# Editing a nanobody against an Actinomycetota acetyltransferase

The target was an acetyltransferase from Actinomycetota: MTLSTDMTVTRSPDRRRYEAAVNGTTVAGFIDYQETSELVVLSHTDVDASFEGRGVGSALARAALDDVRDRGLKALVVCPFILGWLRRHREYRDVLFNAPPAKVTD

The starting nanobody, numbered sequentially along its chain, was: EVQLVESGGGLVQTGGSLRLSCTASGSSFSNMWLGWYRQVPGTQYELVAGITTDGSIWYEDSVKGRFTISRDNAKNTLYLQMNSLKPEDTGMYYCAGFDFSRVSLSWGQGTQVTVSS

Backbone model:
Amino acid sequence: MTLSTDMTVTRSPDRRRYEAAVNGTTVAGFIDYQETSELVVLSHTDVDASFEGRGVGSALARAALDDVRDRGLKALVVCPFILGWLRRHREYRDVLFNAPPAKVTD
Amino acid sequence: EVQLVESGGGLVQTGGSLRLSCTASGSSFSNMWLGWYRQVPGTQYELVAGITTDGSIWYEDSVKGRFTISRDNAKNTLYLQMNSLKPEDTGMYYCAGFDFSRVSLSWGQGTQVTVSS
Repeated sequence: MTLSTDMTVTRSPDRRRYEAAVNGTTVAGFIDYQETSELVVLSHTDVDASFEGRGVGSALARAALDDVRDRGLKALVVCPFILGWLRRHREYRDVLFNAPPAKVTD
Repeated sequence: EVQLVESGGGLVQTGGSLRLSCTASGSSFSNMWLGWYRQVPGTQYELVAGITTDGSIWYEDSVKGRFTISRDNAKNTLYLQMNSLKPEDTGMYYCAGFDFSRVSLSWGQGTQVTVSS
């Protein structure tokens, strides 16, 4: 129970991050983001070395992509960690930004 | 604000090579994430390769080992070296860039790559 329920991921708009806390730790890892009206750009993932191997990165990726989907936005994933994670989690490909080429200009 | 222009596409035989270039106009190239997308007609756009501002690189599995992305910040140019080309690599290739300082996404108009059997 403790490990599965002790990890909480929240979005911090003030810091423009999704942040993970584990067992009372304020931040075990985070995903930095930038946001436009249609797009959430997931730019950098950092997991504290002392928490590696405990599923922090996976929890961050899952929560961020779920949040983007729930908000009706698309994710532009530029972070190599999350791109690598997505190879093993194809169920999130529908959230990914797949821009058409011709109608972006105004 | 940033304009991206692709070049280097064309017709090539299976096993051949092409080098795509994407030149940026504007002030912020070194502060941009850059990537190459492709679209095979009738399919969705897919990221083929990406490179971060600090040089970290990602490749889609089907091109890993055959394609090489690189950037030259002094020339405001992004490259994609494509080796060992296959017919399934045929598609329209687009340069894309996200400018972190302006929080804006730019796209090129695309360059066609056609790989004949």

All structures and effects on binding described here came from computed models of the complex, and none was measured.

Mutant 1. Changing Phe98 to Glu, in the nanobody's CDR3 loop, made the modelled interaction much weaker than that of the starting design, which remained the baseline. The phenyl ring had rested against target Gln34, Val41 and Leu76. The mutant could not be placed reliably, but burying a charge beside valine and leucine was probably costly.

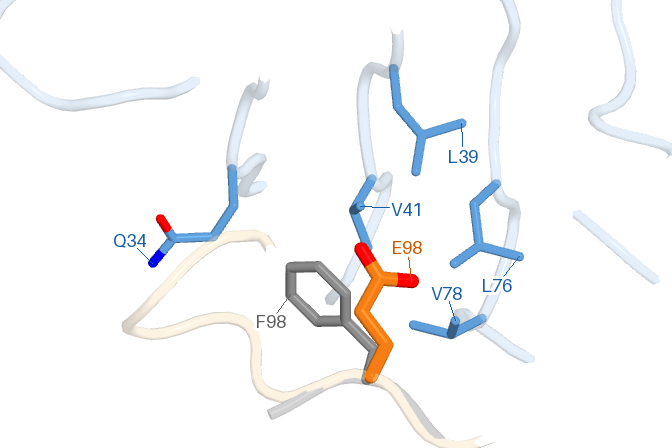
Phe98 to Glu is overlaid on the earlier pose, with the old side chain gray, the new one orange and target Gln34, Leu39, Val41, Leu76 and Val78 blue. Here and below, any dashes link polar atoms that lie close in one sampled model; a bond that most other predictions lack is treated as absent in the text.

Mutant 2. With Phe98 to Leu, the modelled interaction was again far weaker, and no dependable pose emerged. Leucine kept the position nonpolar, so hydrophobicity alone seemed insufficient. The target surface at Gln34, Val41 and Leu76 may have needed the reach and flat face of a ring.

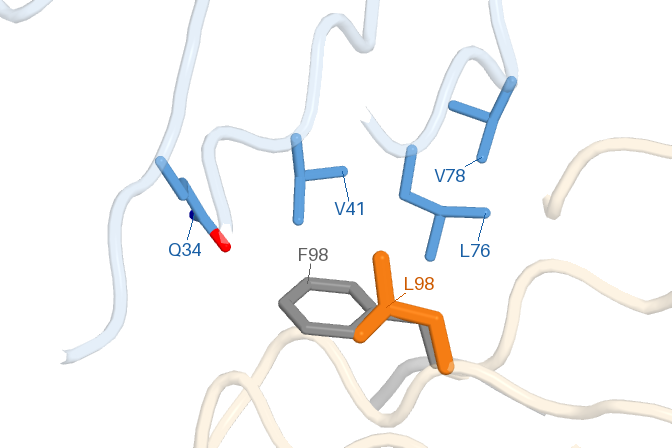
Phe98 to Leu is shown beside target Gln34, Val41, Leu76 and Val78.

Mutant 3. Thr52 to Phe and Trp58 to Phe in CDR2, together with Phe100 to Ile in CDR3, weakened the modelled interaction. In the baseline, Thr52 had met target Pro80, Trp58 had covered target Leu83 and Arg87, and Phe100 had leaned on target Ser43. The mutant's placement was uncertain, and the loss could not be assigned to any one edit.

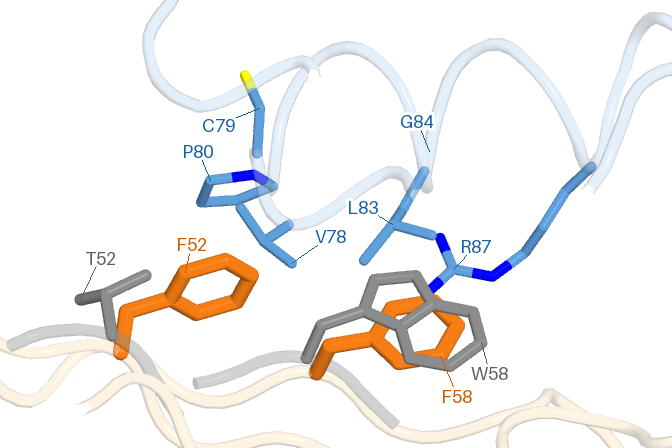
Thr52 to Phe and Trp58 to Phe appear near target Pro80, Leu83 and Arg87.

Mutant 4. Pairing Phe98 to Leu with Val103 to Gln, both in CDR3, gave a much weaker modelled interaction. Both original side chains had touched target Gln34, but the new contacts could not be established. Since Leu98 had been damaging alone, this said little about glutamine except that it offered no rescue.

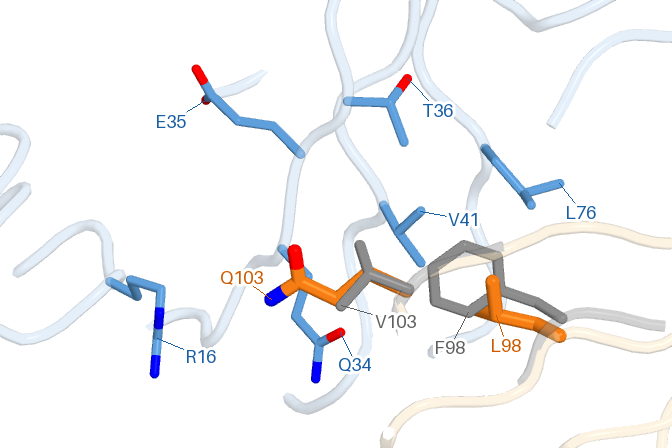
Phe98 to Leu and Val103 to Gln are drawn with target Gln34, Thr36, Val41 and Leu76.

Mutant 5. Val103 to Pro strengthened the modelled interaction, and this mutant became the baseline. Valine had sat against target Gln34, whereas proline only grazed Gln34 and Thr36. Nearby, however, nanobody Phe100 gained packing against target Gln34. Proline restricts the backbone, so it may have favored a CDR3 shape that presented its neighbors better.

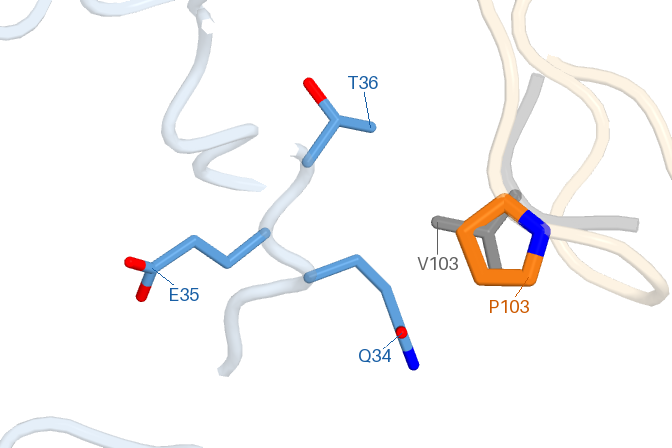
Val103 to Pro is shown beside target Gln34, Glu35 and Thr36.

Mutant 6. Thr52 to Leu and Ser56 to Thr in CDR2, plus Phe98 to Trp, made the modelled interaction stronger, and all three were carried forward. Trp98 kept the ring's packing against target Gln34, Thr36, Val41 and Leu76 and added a hydrogen bond to Gln34, which a phenylalanine side chain cannot supply. Leu52 settled against target Pro80, whereas threonine in the baseline had only skimmed target Val78. Position 56 stayed at the fringe of Pro80.

Elsewhere, nanobody Gln44 came against target Asn98 and nanobody Pro103 against target Gln34, while Phe100 exchanged its packing on Gln34 for a backbone hydrogen bond. Both Trp98 and Leu52 plausibly helped, but this mutant did not separate them.

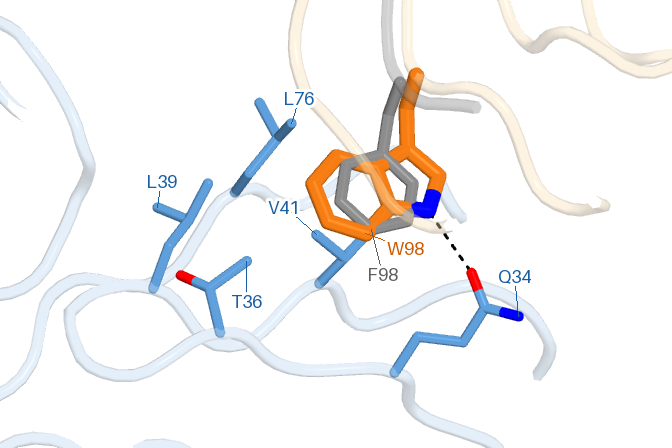
Phe98 to Trp appears among target Gln34, Thr36, Leu39, Val41 and Leu76.

Mutant 7. After the edit Trp98 to Met, the modelled interaction weakened sharply, with no trustworthy pose. Flexible methionine has neither the indole's broad face nor its hydrogen-bond donor for target Gln34. As with leucine earlier, a nonpolar chain appeared to be a poor substitute for an aromatic ring.

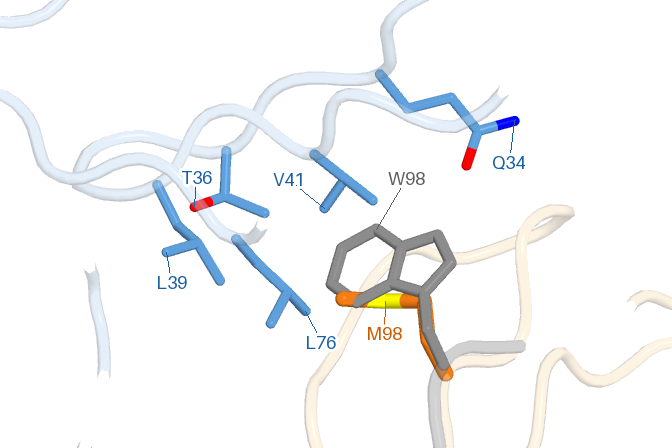
Trp98 to Met is drawn with target Gln34, Thr36, Leu39, Val41 and Leu76.

Mutant 8. Trp33 to Leu in CDR1, combined with Trp98 to Phe, left the modelled interaction far weaker. Trp33 had lain against target Val78, and Trp98 had hydrogen-bonded to target Gln34; the new arrangement was unresolved. Phe98 had been compatible with earlier baselines, which cast suspicion on the smaller side chain at 33, although that edit was not tested alone.

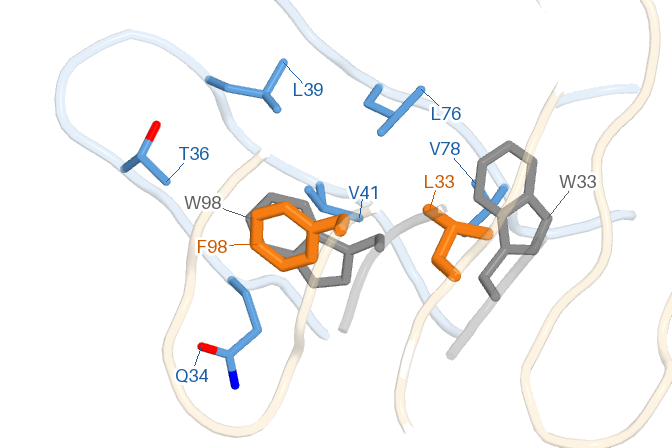
Trp98 to Phe and Trp33 to Leu are shown near target Gln34, Val41, Leu76 and Val78.

Mutant 9. This mutant joined Trp33 to Leu, Trp98 to Met and Pro103 to Gln, and its modelled interaction was much weaker. It removed the rings facing target Val78, Val41 and Leu76, along with the proline beside target Gln34, and could not be positioned with confidence. Met98 alone had caused a large loss, so the other edits' effects remained unknown.

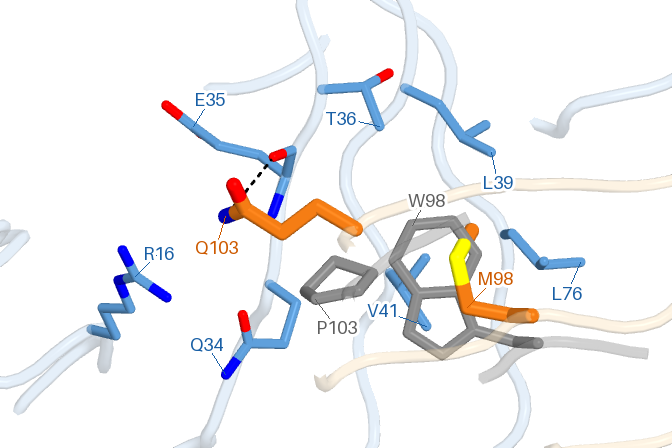
Trp98 to Met and Pro103 to Gln appear with target Gln34, Thr36, Val41 and Leu76.

Mutant 10. Leu52 to Asn, with Asp99 to Pro and Leu105 to Arg in CDR3, greatly weakened the modelled interaction. Leu52 and Leu105 had made nonpolar contacts with target Pro80 and Phe97, respectively, while Asp99 had scarcely reached target Gln34. Polar replacements may have suited those surfaces poorly, or proline may have distorted the loop. Without a reliable pose, neither explanation could be checked.

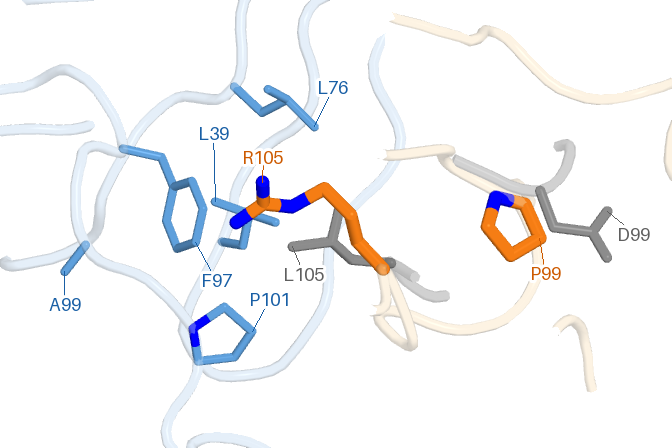
Leu105 to Arg and Asp99 to Pro are overlaid on the earlier pose, with target Leu39, Leu76, Phe97 and Pro101.

Mutant 11. Asp99 to Ser and Phe100 to Met produced a far weaker modelled interaction. Ser99 brushed target Gln34 as aspartate had. Met100 kept the backbone hydrogen bond to Gln34 but lost the ring's contact with target Ser43. In CDR2, Trp58 lost its packing against target Arg87 and Tyr59 its backbone hydrogen bond to that residue, suggesting that the CDR3 edits had shifted the fit more widely.

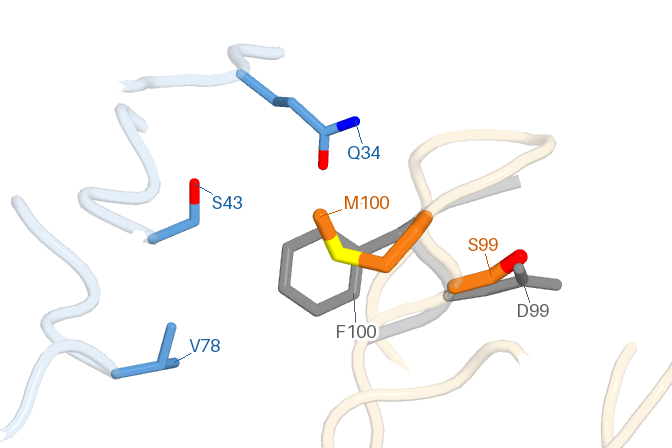
Phe100 to Met and Asp99 to Ser are shown beside target Gln34, Ser43 and Val78.

Mutant 12. With Thr53 to Pro and Thr56 to Lys, both in CDR2, the modelled interaction grew stronger, and the pair entered the baseline. Neither residue at 53 touched the target consistently, and lysine, like threonine, only skirted target Pro80. The contact gained was between nanobody Leu52 and target Val78. A change in loop shape was one possible cause, but the edited residues' own contacts did not explain the gain.

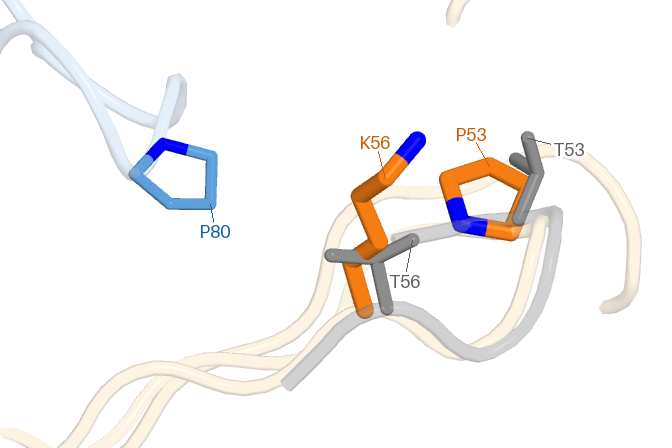
Thr56 to Lys and Thr53 to Pro are drawn with target Pro80.

Mutant 13. Trp33 to Ile, Trp58 to Glu and Trp98 to Tyr together made the modelled interaction much weaker. Trp33 had covered target Leu76 and Val78, Trp58 had met target Leu83, and Trp98 had spanned target Gln34, Thr36, Leu39, Val41 and Leu76. No convincing pose was found. The loss of so much nonpolar surface was a likely cause, and tyrosine at 98 could not be judged separately.

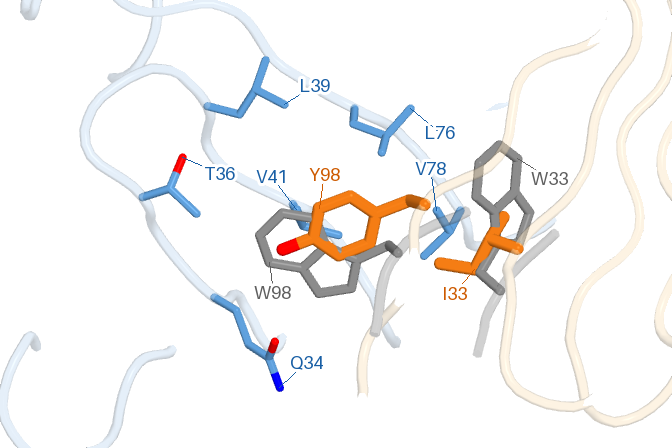
Trp98 to Tyr and Trp33 to Ile appear near target Gln34, Val41, Leu76 and Val78.

Mutant 14. The single edit Phe100 to Ile weakened the modelled interaction greatly. The hydrogen bond to target Gln34 survived, as a backbone bond can when the side chain changes. Packing against target Ser43 disappeared, however, and nanobody framework residue Trp107 lost its contact with target Pro101. The shorter, branched side chain apparently could not fill the ring's place.

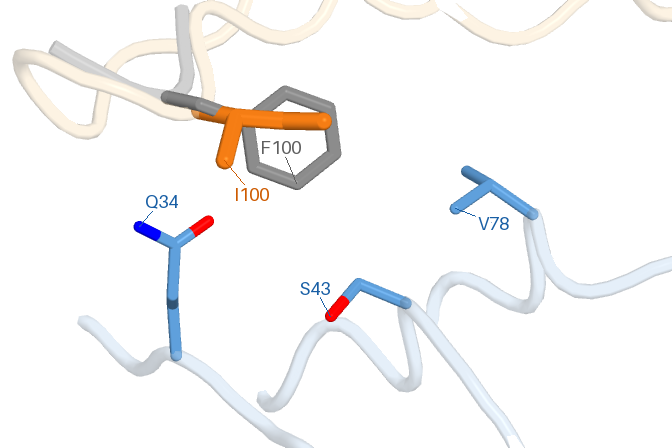
Phe100 to Ile is shown with target Gln34, Ser43 and Val78.

Mutant 15. Trp33 to Phe and Leu52 to Ile led to a far weaker modelled interaction. Phe33 still met target Val78 but no longer reached Leu76. Ile52 made only glancing contact with target Val78, where leucine had pressed against both Val78 and Pro80. Both edits preserved chemical class, so size and branching probably mattered, though their shares of the loss were unknown.

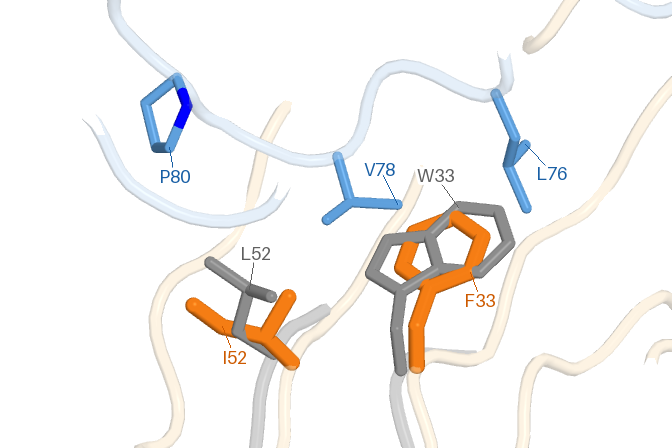
Trp33 to Phe and Leu52 to Ile are drawn beside target Leu76, Val78 and Pro80.

Mutant 16. For Phe100 to Gln, the modelled interaction was much weaker. Glutamine retained the backbone hydrogen bond to target Gln34 but gave up the contact with target Ser43. Methionine and isoleucine had done the same, which pointed to the missing ring more than to polarity.

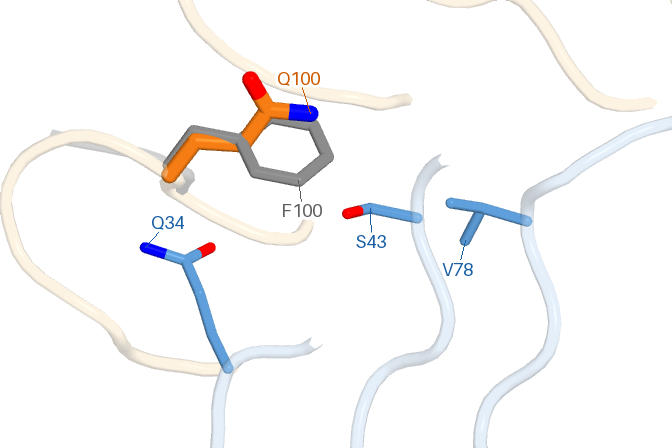
Phe100 to Gln appears with target Gln34, Ser43 and Val78.

Mutant 17. Trp58 to Ile, Asp99 to Asn and Pro103 to Arg yielded a weaker modelled interaction. Ile58 kept contact with target Leu83 and added Pro80, while position 99 stayed marginal to target Gln34. Arg103 lay more firmly against Gln34 than proline had, but brought its positive charge near target Arg16. Repulsion or a looser loop may have outweighed the added packing.

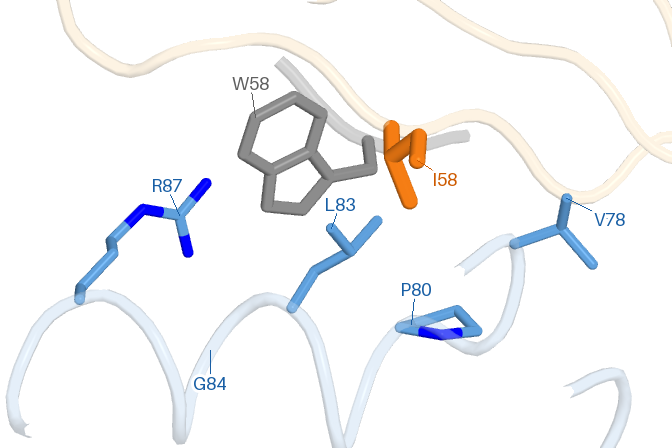
Trp58 to Ile is shown near target Pro80, Leu83 and Arg87.

Mutant 18. Reverting Leu52 to Thr made the modelled interaction weaker, so leucine stayed. Threonine only brushed target Val78 and Pro80, which leucine had covered, and nanobody Lys64 now lay near the similarly charged target Arg87. This single edit isolated a benefit from Leu52, probably owing to its longer nonpolar side chain.

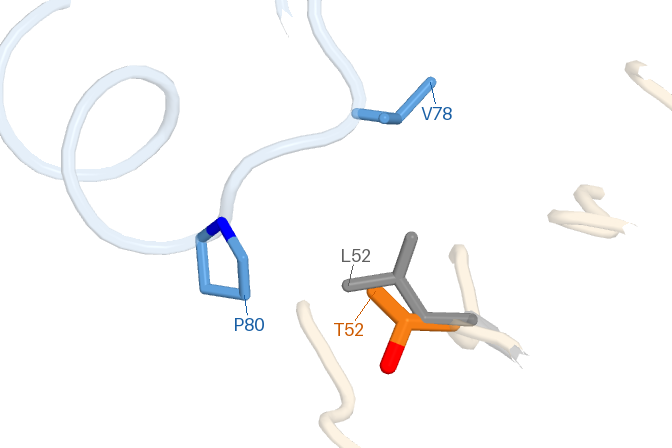
Leu52 to Thr is drawn beside target Val78 and Pro80.

The best design overall was mutant 12, with a confidently predicted interface and a modelled interaction far stronger than the start's. Relative to the start, it carried Thr52 to Leu, Thr53 to Pro, Ser56 to Lys, Phe98 to Trp and Val103 to Pro.

Its sequence was: EVQLVESGGGLVQTGGSLRLSCTASGSSFSNMWLGWYRQVPGTQYELVAGILPDGKIWYEDSVKGRFTISRDNAKNTLYLQMNSLKPEDTGMYYCAGWDFSRPSLSWGQGTQVTVSS

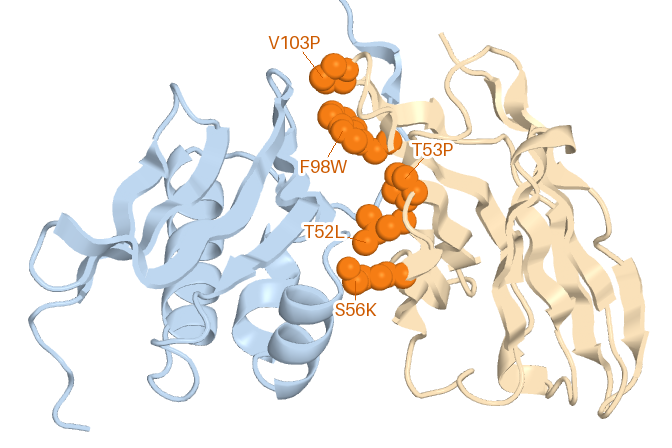
The whole final complex is shown with the target pale blue, the nanobody pale orange and the side chains that differ from the start as orange spheres.

Against this target, the predictions favored aromatic side chains over the exposed strands. Nanobody position 98 needed a ring against target Val41 and Leu76, with tryptophan also bonding to Gln34. Position 100 did best with phenylalanine against target Ser43, and position 52 with leucine across target Val78 and Pro80. Nanobody Trp33, on target Leu76 and Val78, and Trp58, on target Leu83, were also retained, although neither was edited alone. Proline was favored at 103, while Pro53 and Lys56 were supported only as a pair.

Unedited nanobody residues completed the predicted interface: Gln44 and Tyr45 met the target loop around Asn98, Trp107 joined Leu105 on target Phe97, and Leu47 touched target Leu83. Target Arg87 formed a salt bridge with nanobody Asp61 and a hydrogen bond with the backbone of nanobody Tyr59.

The predictions most clearly disfavored non-aromatic replacements at 98 or 100 and a return to threonine at 52. More tentatively, they argued against a smaller side chain at 33, charged residues on the nonpolar patches, and positive charge beside target Arg16.